# Side-chain replacements in an antibody against a DUF952 protein

A histidine set in a loop marks this binding site, which also offers tyrosines, small hydrophobic side chains and scattered charges. The target is a DUF952 domain-containing protein from Rhodobacterales, and the binder is an antibody Fv of 234 residues.

Target sequence: MRIYKILRAEEWAALEGAGETPGAPIDVADGYVHFSTAAQAAETAAKYFAGVDGLVLAAMDANALGDALKWEVSRGGDKFPHLYGPLRRADVIWHAPLPVKDGAHVFPEGM

Starting heavy and light chains: VH: QVQLQQSGPRLVRPSQTLSLTCAISGDSVSASFVHWSWIRQSPSRGLEWLGRTSYRGVWRNDYAVSVKSRITVNPDTSRNQFTLQLNSVTPEDTALYYCARLPGIDDDPDDDYWGQGTLVTVSS VL: QSALTQPASVSGSPGQSITISCTGTSSGDGDLNFVTWYQQHPDKAPKVLLYYDNQRASGVSSRFSGSKSGNTASLTISGLQAEDQADYHCSSLTGNGLLVFGGGTKLTVL

Predicted complex (target, then binder):
Amino acid sequence: MRIYKILRAEEWAALEGAGETPGAPIDVADGYVHFSTAAQAAETAAKYFAGVDGLVLAAMDANALGDALKWEVSRGGDKFPHLYGPLRRADVIWHAPLPVKDGAHVFPEGM
Amino acid sequence: QVQLQQSGPRLVRPSQTLSLTCAISGDSVSASFVHWSWIRQSPSRGLEWLGRTSYRGVWRNDYAVSVKSRITVNPDTSRNQFTLQLNSVTPEDTALYYCARLPGIDDDPDDDYWGQGTLVTVSS
Amino acid sequence: QSALTQPASVSGSPGQSITISCTGTSSGDGDLNFVTWYQQHPDKAPKVLLYYDNQRASGVSSRFSGSKSGNTASLTISGLQAEDQADYHCSSLTGNGLLVFGGGTKLTVL
């Protein structure tokens, strides 16, 4: 199953440079890397990244992340994928820019 | 509705341990996706985050670098509360102390909740 | 010294717009991460106003807005009202997920 991470430009650059990341500062604060499914990604962008330029969408396969990836219920009742371990550049299948157009982020086709 | 009620001494002598308690109603200290924090405020330093405790199957604590060698934040599930212990206090630790349930990253946003504050004086 | 720099005070008249800045230090964290703004009335605890740079907390008036560019975040209050007179604090996360606050800004409504 395909899962997605929305990263700020500096977070993506850090992941590329180091080969892995403990996540964005907020992921480090919570103790796991937050991901979205294809169905969740647009809402995540609207809630937490409204108007933010330079975002990168990174795609991964949940099965490739093993037992460290857990599906956990949020306060709103839906399950979200959480990674209890580092996000590795090698686990990213593809990445794409996530530009803002008409007040919303434009997601790539084929997600 | 979540409410936080603070208790503890208001005067502590230098070199002693400052101990404060934050009792929680309307939520569980072991609730998922929640950061239970201690923050203090003084006129000279403004707000300072001291540390937090959180539960996700295991307890995790994080502490501000400035106090990391002296601080402990402990949850108490049986009494539904969390505590602050700050060792070896000096007059520089005089402040208004707050406990708080701060918004962490949840996949859905949440409100913040604060205790009423406890003014602690460290003085001989 | 606070980890984030805010002006000590700002003033405005009813109906005006004002802006409060919050700047990361060049020697600490570079850019600000997930800036939160707090409002604090006298003798009250702080309360979250905006989180994640520009997202309003539940029940917060659209008169409050946030922005961020580089290592500077801004809180803008439009249509200033007497009840907006309060202290305003910003916070950010360090790269290690620890919370840091600015020094606070006292807003006076004249």

The histidine is target H34. Binder residues are always marked heavy or light, and numbering runs sequentially along each chain, not by an antibody scheme. Every structure and effect on binding here is a computed estimate, not a measurement. Each trial is compared with the parent sequence, meaning the best design up to that point.

1. Does heavy I105M, in CDR-H3, compromise binding relative to the parent sequence? No, it is a predicted improvement. The isoleucine rests against target I26 and H34, with a hydrogen bond from its backbone to target D30. Methionine keeps all of this and also reaches target Y48, through both packing and a backbone hydrogen bond. Next door, heavy D106 trades its backbone bond to target Y48 for bonds to target Y32 and H34, though it moves near the like charge of target D30. Heavy D107 lets go of target F80 and H82. The longer, unbranched side chain may let the loop settle into a better fit. The replacement is carried forward.

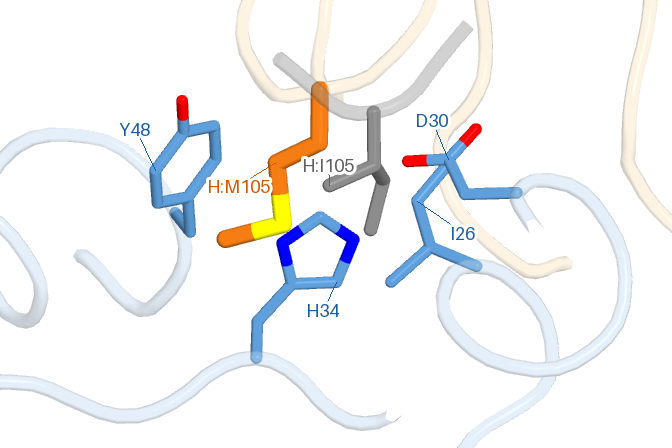
Heavy I105M with the old side chain in gray, the new one in orange, and target I26, D30, H34 and Y48 in blue. These views use one predicted model apiece and draw its polar contacts as dashes; the text goes by what most predictions agree on, which may be fewer bonds.

2. What is the expected affinity change for heavy D106S, one step along CDR-H3? A decrease. The aspartate forms hydrogen bonds with target Y32, H34 and H82, and its backbone pairs with that of target R75. Serine makes only a backbone bond to target Y48, and heavy M105 loses its own backbone bonds to the target. Gains elsewhere, including a bond from heavy D107 to target H34, do not make up the difference. A short hydroxyl probably cannot serve several partners as a carboxylate does, so the parent sequence keeps heavy D106.

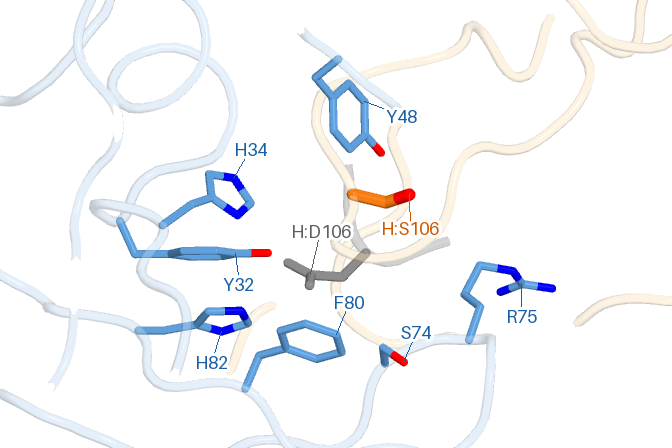
Heavy D106S among target Y32, H34, Y48, S74, R75, F80 and H82.

3. Could light G97D, in CDR-L3, cost the binder some of its grip on the target? Yes, the predicted grip loosens greatly. The glycine just grazes target P25, V28 and A29, on a small hydrophobic stretch of helix. The aspartate variant cannot be placed on the target with confidence, so its contacts are unknown. A plausible reading is that the loop passes too close to the helix to leave room for a side chain. Glycine stays.

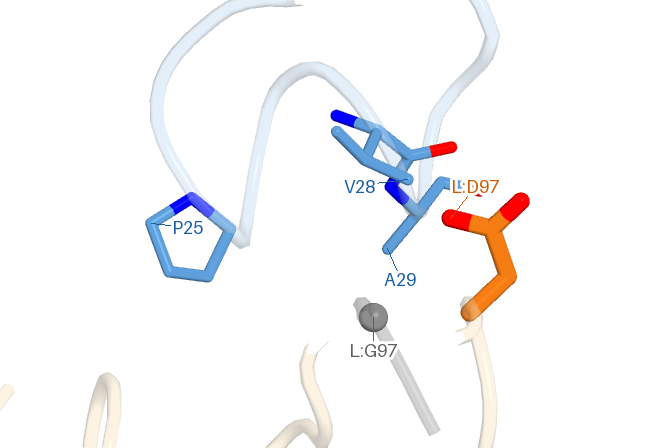
Light G97D beside target P25, V28 and A29.

4. What would you expect light N54G, in CDR-L2, to do to the strength of binding, if anything? Probably nothing, as the two designs are predicted to be about equal. The asparagine only brushes target A50, and glycine has no lasting contact with the target. So marginal a contact seems to contribute little. The parent sequence is unchanged.

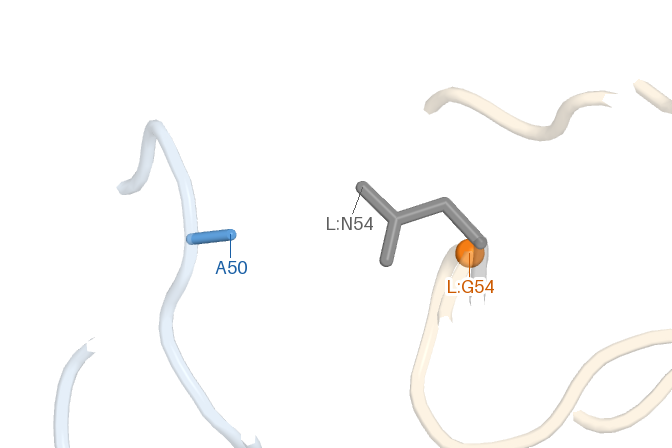
Light N54G near target A50.

5. Should you worry that heavy M105P might wreck binding? Yes, binding is predicted to worsen sharply. Proline at this CDR-H3 position still lies against target I26 and H34 and keeps the backbone bond to target Y48. However, it no longer packs against that tyrosine, and it touches target D30 without hydrogen bonding to it. Proline has no backbone NH to donate and restricts the shape of a loop, either of which could account for the loss. Extra packing by heavy V34 and heavy H35 does not compensate, and methionine is retained.

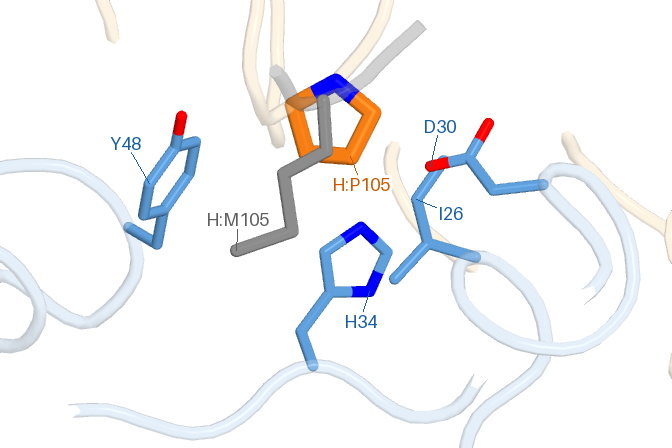
Heavy M105P with target I26, D30, H34 and Y48.

6. Does light D31R, in CDR-L1, compromise binding relative to the parent sequence? No, the modelled binding improves. The aspartate has no consistent partner on the target, whereas arginine comes just within reach of target E10. Light Q55 also gains packing against target K47. Exchanging a negative charge for a positive one near a glutamate may help through electrostatic attraction, although no salt bridge appears. The arginine joins the parent sequence.

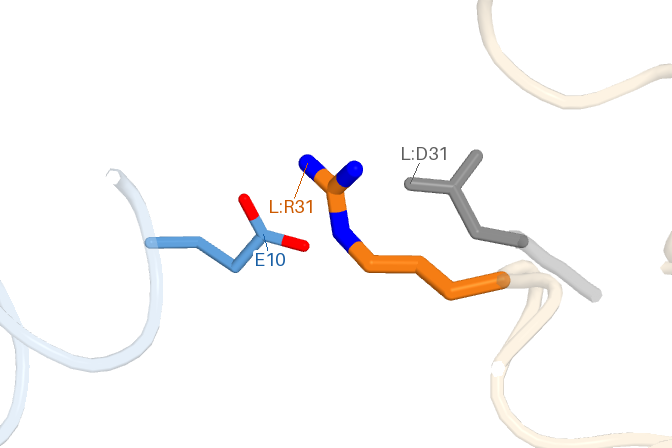
Light D31R near target E10.

7. What affinity change is expected for heavy R52V, in CDR-H2? A decrease. The arginine lies against target A29 and forms a hydrogen bond with its backbone. Valine makes no stable contact at all. It is probably too short to span the gap, and its side chain has no donor to offer a backbone carbonyl. Heavy R52 remains.

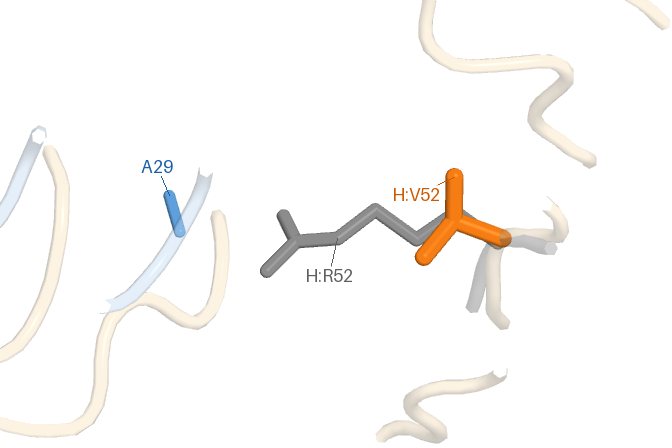
Heavy R52V beside target A29.

8. Could heavy D111N, in CDR-H3, cost the binder some of its grip? No, the computed grip tightens. Neither residue holds a steady contact with the target, so direct contacts do not explain the result. Elsewhere, heavy R56 gains a salt bridge with target E72 and a hydrogen bond to target Y84, while heavy D108 comes to rest against target R75. Removing a charge from this aspartate-rich loop may ease internal repulsion and shift how the antibody sits. The replacement is carried forward.

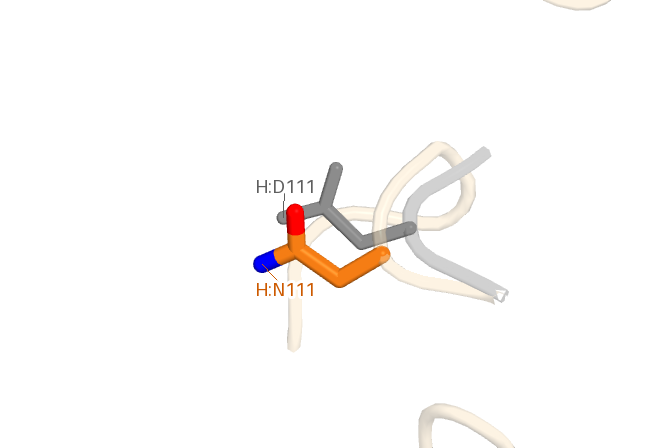
Heavy D111N, with no target residue close enough to be drawn.

9. What, if anything, would you expect heavy M105L to do to binding strength? Probably nothing, since the prediction is about level with the parent sequence. Leucine meets the same target I26, H34 and Y48 and preserves the backbone bond to target D30. The backbone bond to target Y48 disappears, as does the packing of light F34 against target F49, at no clear cost. Taken with isoleucine and proline, this suggests that the position is best filled by a hydrophobic residue that both reaches the tyrosine and bonds to the aspartate through its backbone. Methionine stays.

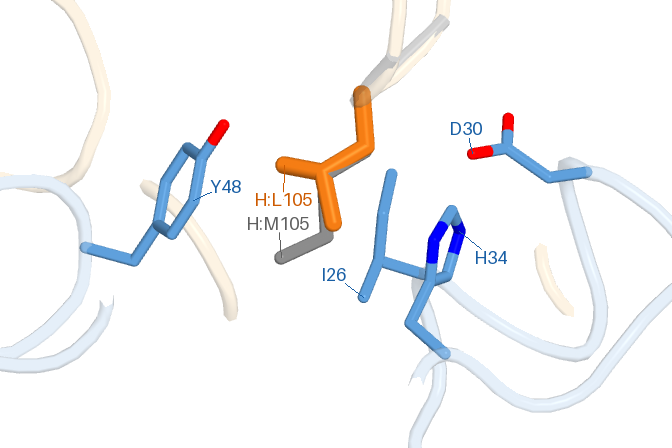
Heavy M105L with target I26, D30, H34 and Y48.

10. Is there reason to fear that heavy F33S, in CDR-H1, might wreck binding? Yes, binding is predicted to be far weaker. The phenylalanine ring nestles among target Y32, V73, S74 and H82. Serine exchanges all that packing for a hydrogen bond to target Y32. Among other shifts, heavy R56 loses its bond to target Y84 and heavy D108 leaves target R75. The small polar group probably leaves empty a space that the ring fills, and the replacement is dropped.

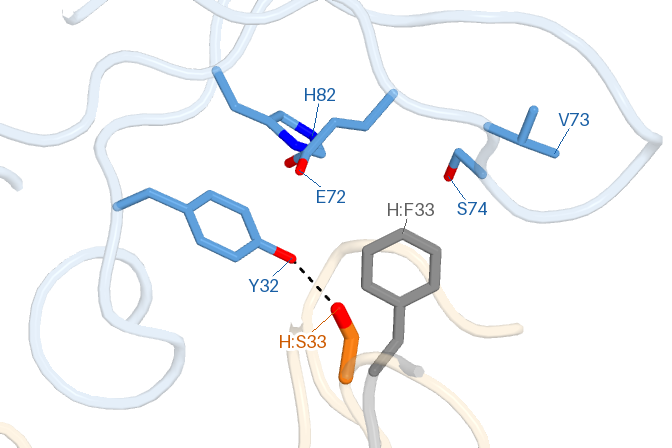
Heavy F33S among target Y32, E72, V73, S74 and H82.

11. Does heavy D106R compromise binding relative to the parent sequence? Yes, it is predicted to do so severely. In the current parent sequence, this CDR-H3 aspartate bonds to target Y32, H34, S74 and H82, and to the backbone of target R75. Arginine keeps only the bond to target H34, while leaning on that histidine and on target F80. Heavy R56 also loses target E72 and Y84, and heavy R60 loses its bond to the backbone of target D30. A positive charge might look attractive so near target D30, but both this trial and the serine variant suggest that the pocket suits a compact carboxylate. Aspartate is retained.

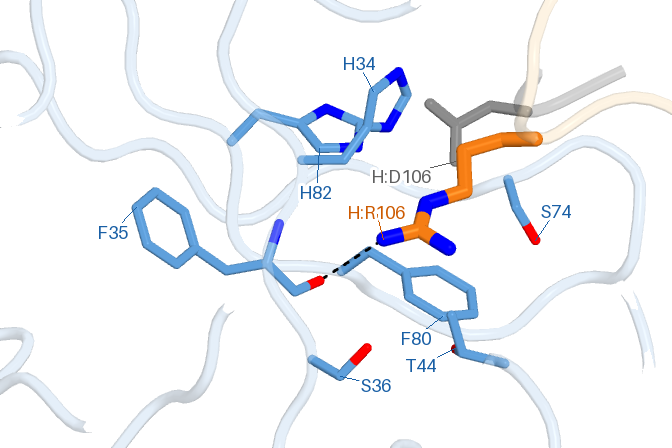
Heavy D106R among target H34, F35, S36, T44, S74, F80 and H82.

12. What is the expected affinity change for light G97W? A large decrease. As with aspartate at this CDR-L3 position, no reliable bound arrangement emerges to compare with glycine's faint contact with target P25, V28 and A29. An acidic side chain and a large aromatic one both fare badly, so charge alone is an unlikely cause. Lack of space, or a backbone shape that favors glycine, would fit both results. The parent sequence keeps glycine.

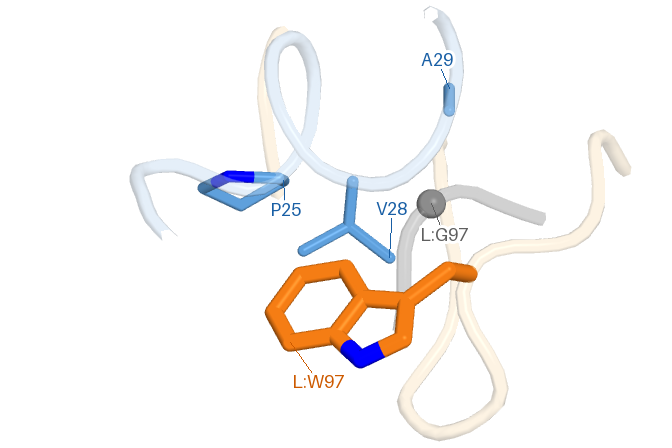
Light G97W beside target P25, V28 and A29.

13. Could heavy R56W, in CDR-H2, cost the binder some of its hold on the target? Yes, the modelled hold becomes much looser. Arginine forms a salt bridge with target E72 and a hydrogen bond to target Y84. Tryptophan instead lays its rings against target Y32 and Y84. The light chain shifts too, with light F34 exchanging target F49 for target P25 and light L93 losing target A29. Aromatic packing appears to be a poor substitute for the charged and polar pairing, so arginine stays.

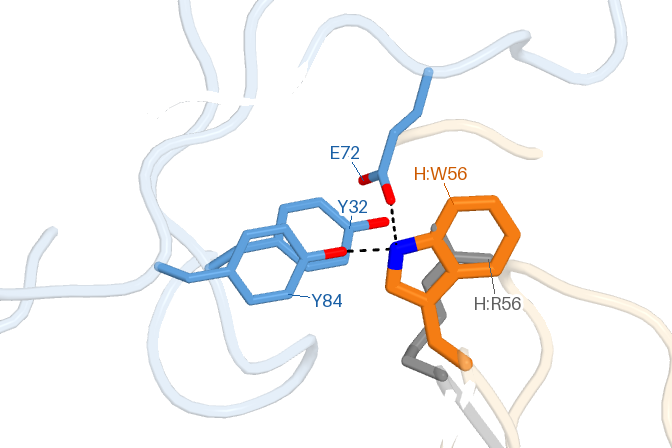
Heavy R56W with target Y32, E72 and Y84.

14. What would you expect heavy F33L to do to the strength of binding, if anything? It is predicted to weaken it greatly. Of the ring's partners, target Y32, V73, S74 and H82, leucine touches only the serine. Heavy R56 again loses target Y84, heavy D108 again leaves target R75, and heavy D106 gives up its backbone bond to target S74. Since leucine and serine both do so poorly at this CDR-H1 position, the breadth and flatness of the ring probably matter beyond simple hydrophobicity. Phenylalanine remains.

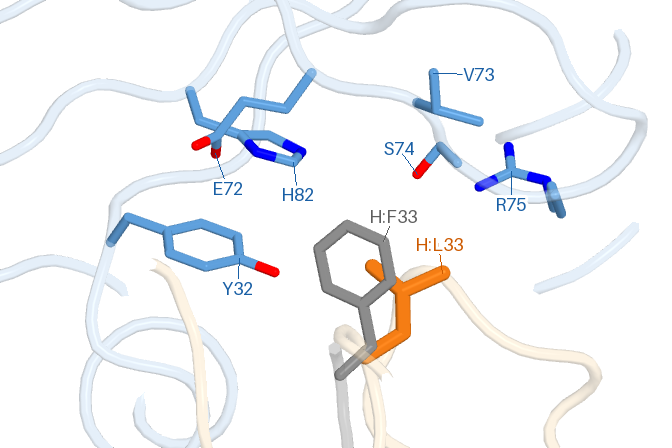
Heavy F33L among target Y32, E72, V73, S74, R75 and H82.

15. Should you worry that light N33S, in CDR-L1, might wreck binding? No, it is expected to enhance it. Asparagine and serine both sit against target P25, so the contacts do not reveal why. The smaller side chain may simply fit more easily beside the proline. The replacement is kept.

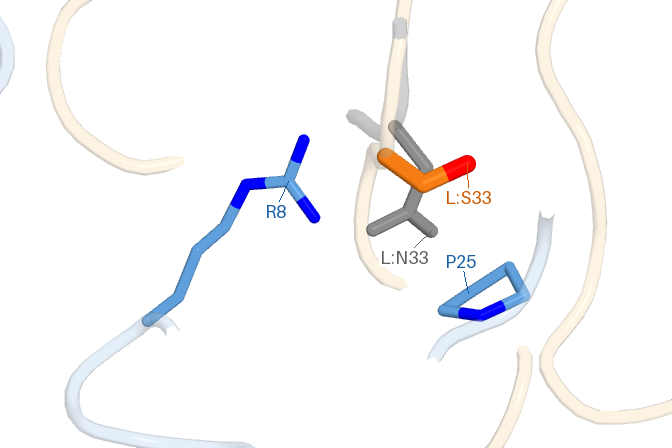
Light N33S near target R8 and P25.

The best design overall combines heavy I105M + heavy D111N + light D31R + light N33S. It is predicted to bind far better than the starting design, and its interface is modelled with confidence.

Final heavy and light chains: VH: QVQLQQSGPRLVRPSQTLSLTCAISGDSVSASFVHWSWIRQSPSRGLEWLGRTSYRGVWRNDYAVSVKSRITVNPDTSRNQFTLQLNSVTPEDTALYYCARLPGMDDDPDNDYWGQGTLVTVSS VL: QSALTQPASVSGSPGQSITISCTGTSSGDGRLSFVTWYQQHPDKAPKVLLYYDNQRASGVSSRFSGSKSGNTASLTISGLQAEDQADYHCSSLTGNGLLVFGGGTKLTVL

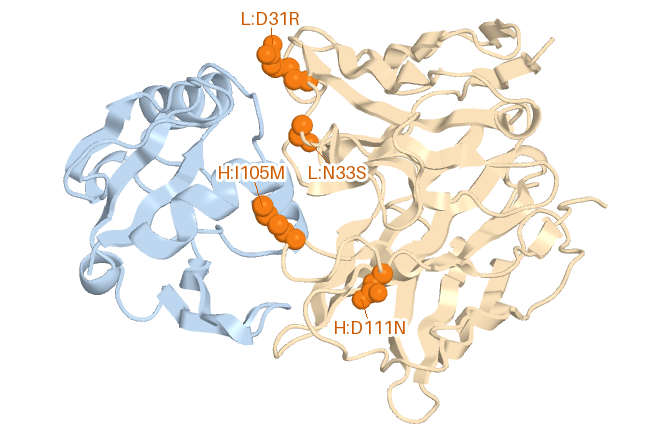
The whole final complex, with the target in pale blue, the binder in pale orange and the side chains that differ from the start as orange spheres.

The predictions favor an interface carried mainly by the heavy chain. Heavy 106 wants an aspartate to bond with target Y32, H34, S74 and H82, despite the nearby charge of target D30. Heavy 105 wants methionine or leucine against target I26, H34 and Y48, with a backbone NH free for target D30. Heavy 33 wants a phenylalanine ring against target Y32, V73 and H82. Arginine is favored at heavy 56, where it pairs with target E72, and at heavy 52, where it reaches target A29.

Around that core, light F34 and light L93 supply packing around target I26, though neither is varied here. The predictions prefer serine to asparagine at light 33, and they prefer arginine at light 31 and asparagine at heavy 111 to the original aspartates. Light 54 accepts asparagine or glycine about equally. They argue against proline at heavy 105, serine or arginine at heavy 106, a smaller nonaromatic residue at heavy 33, a hydrophobic substitute for the arginine at heavy 52 or 56, and an acidic or bulky side chain in place of light G97.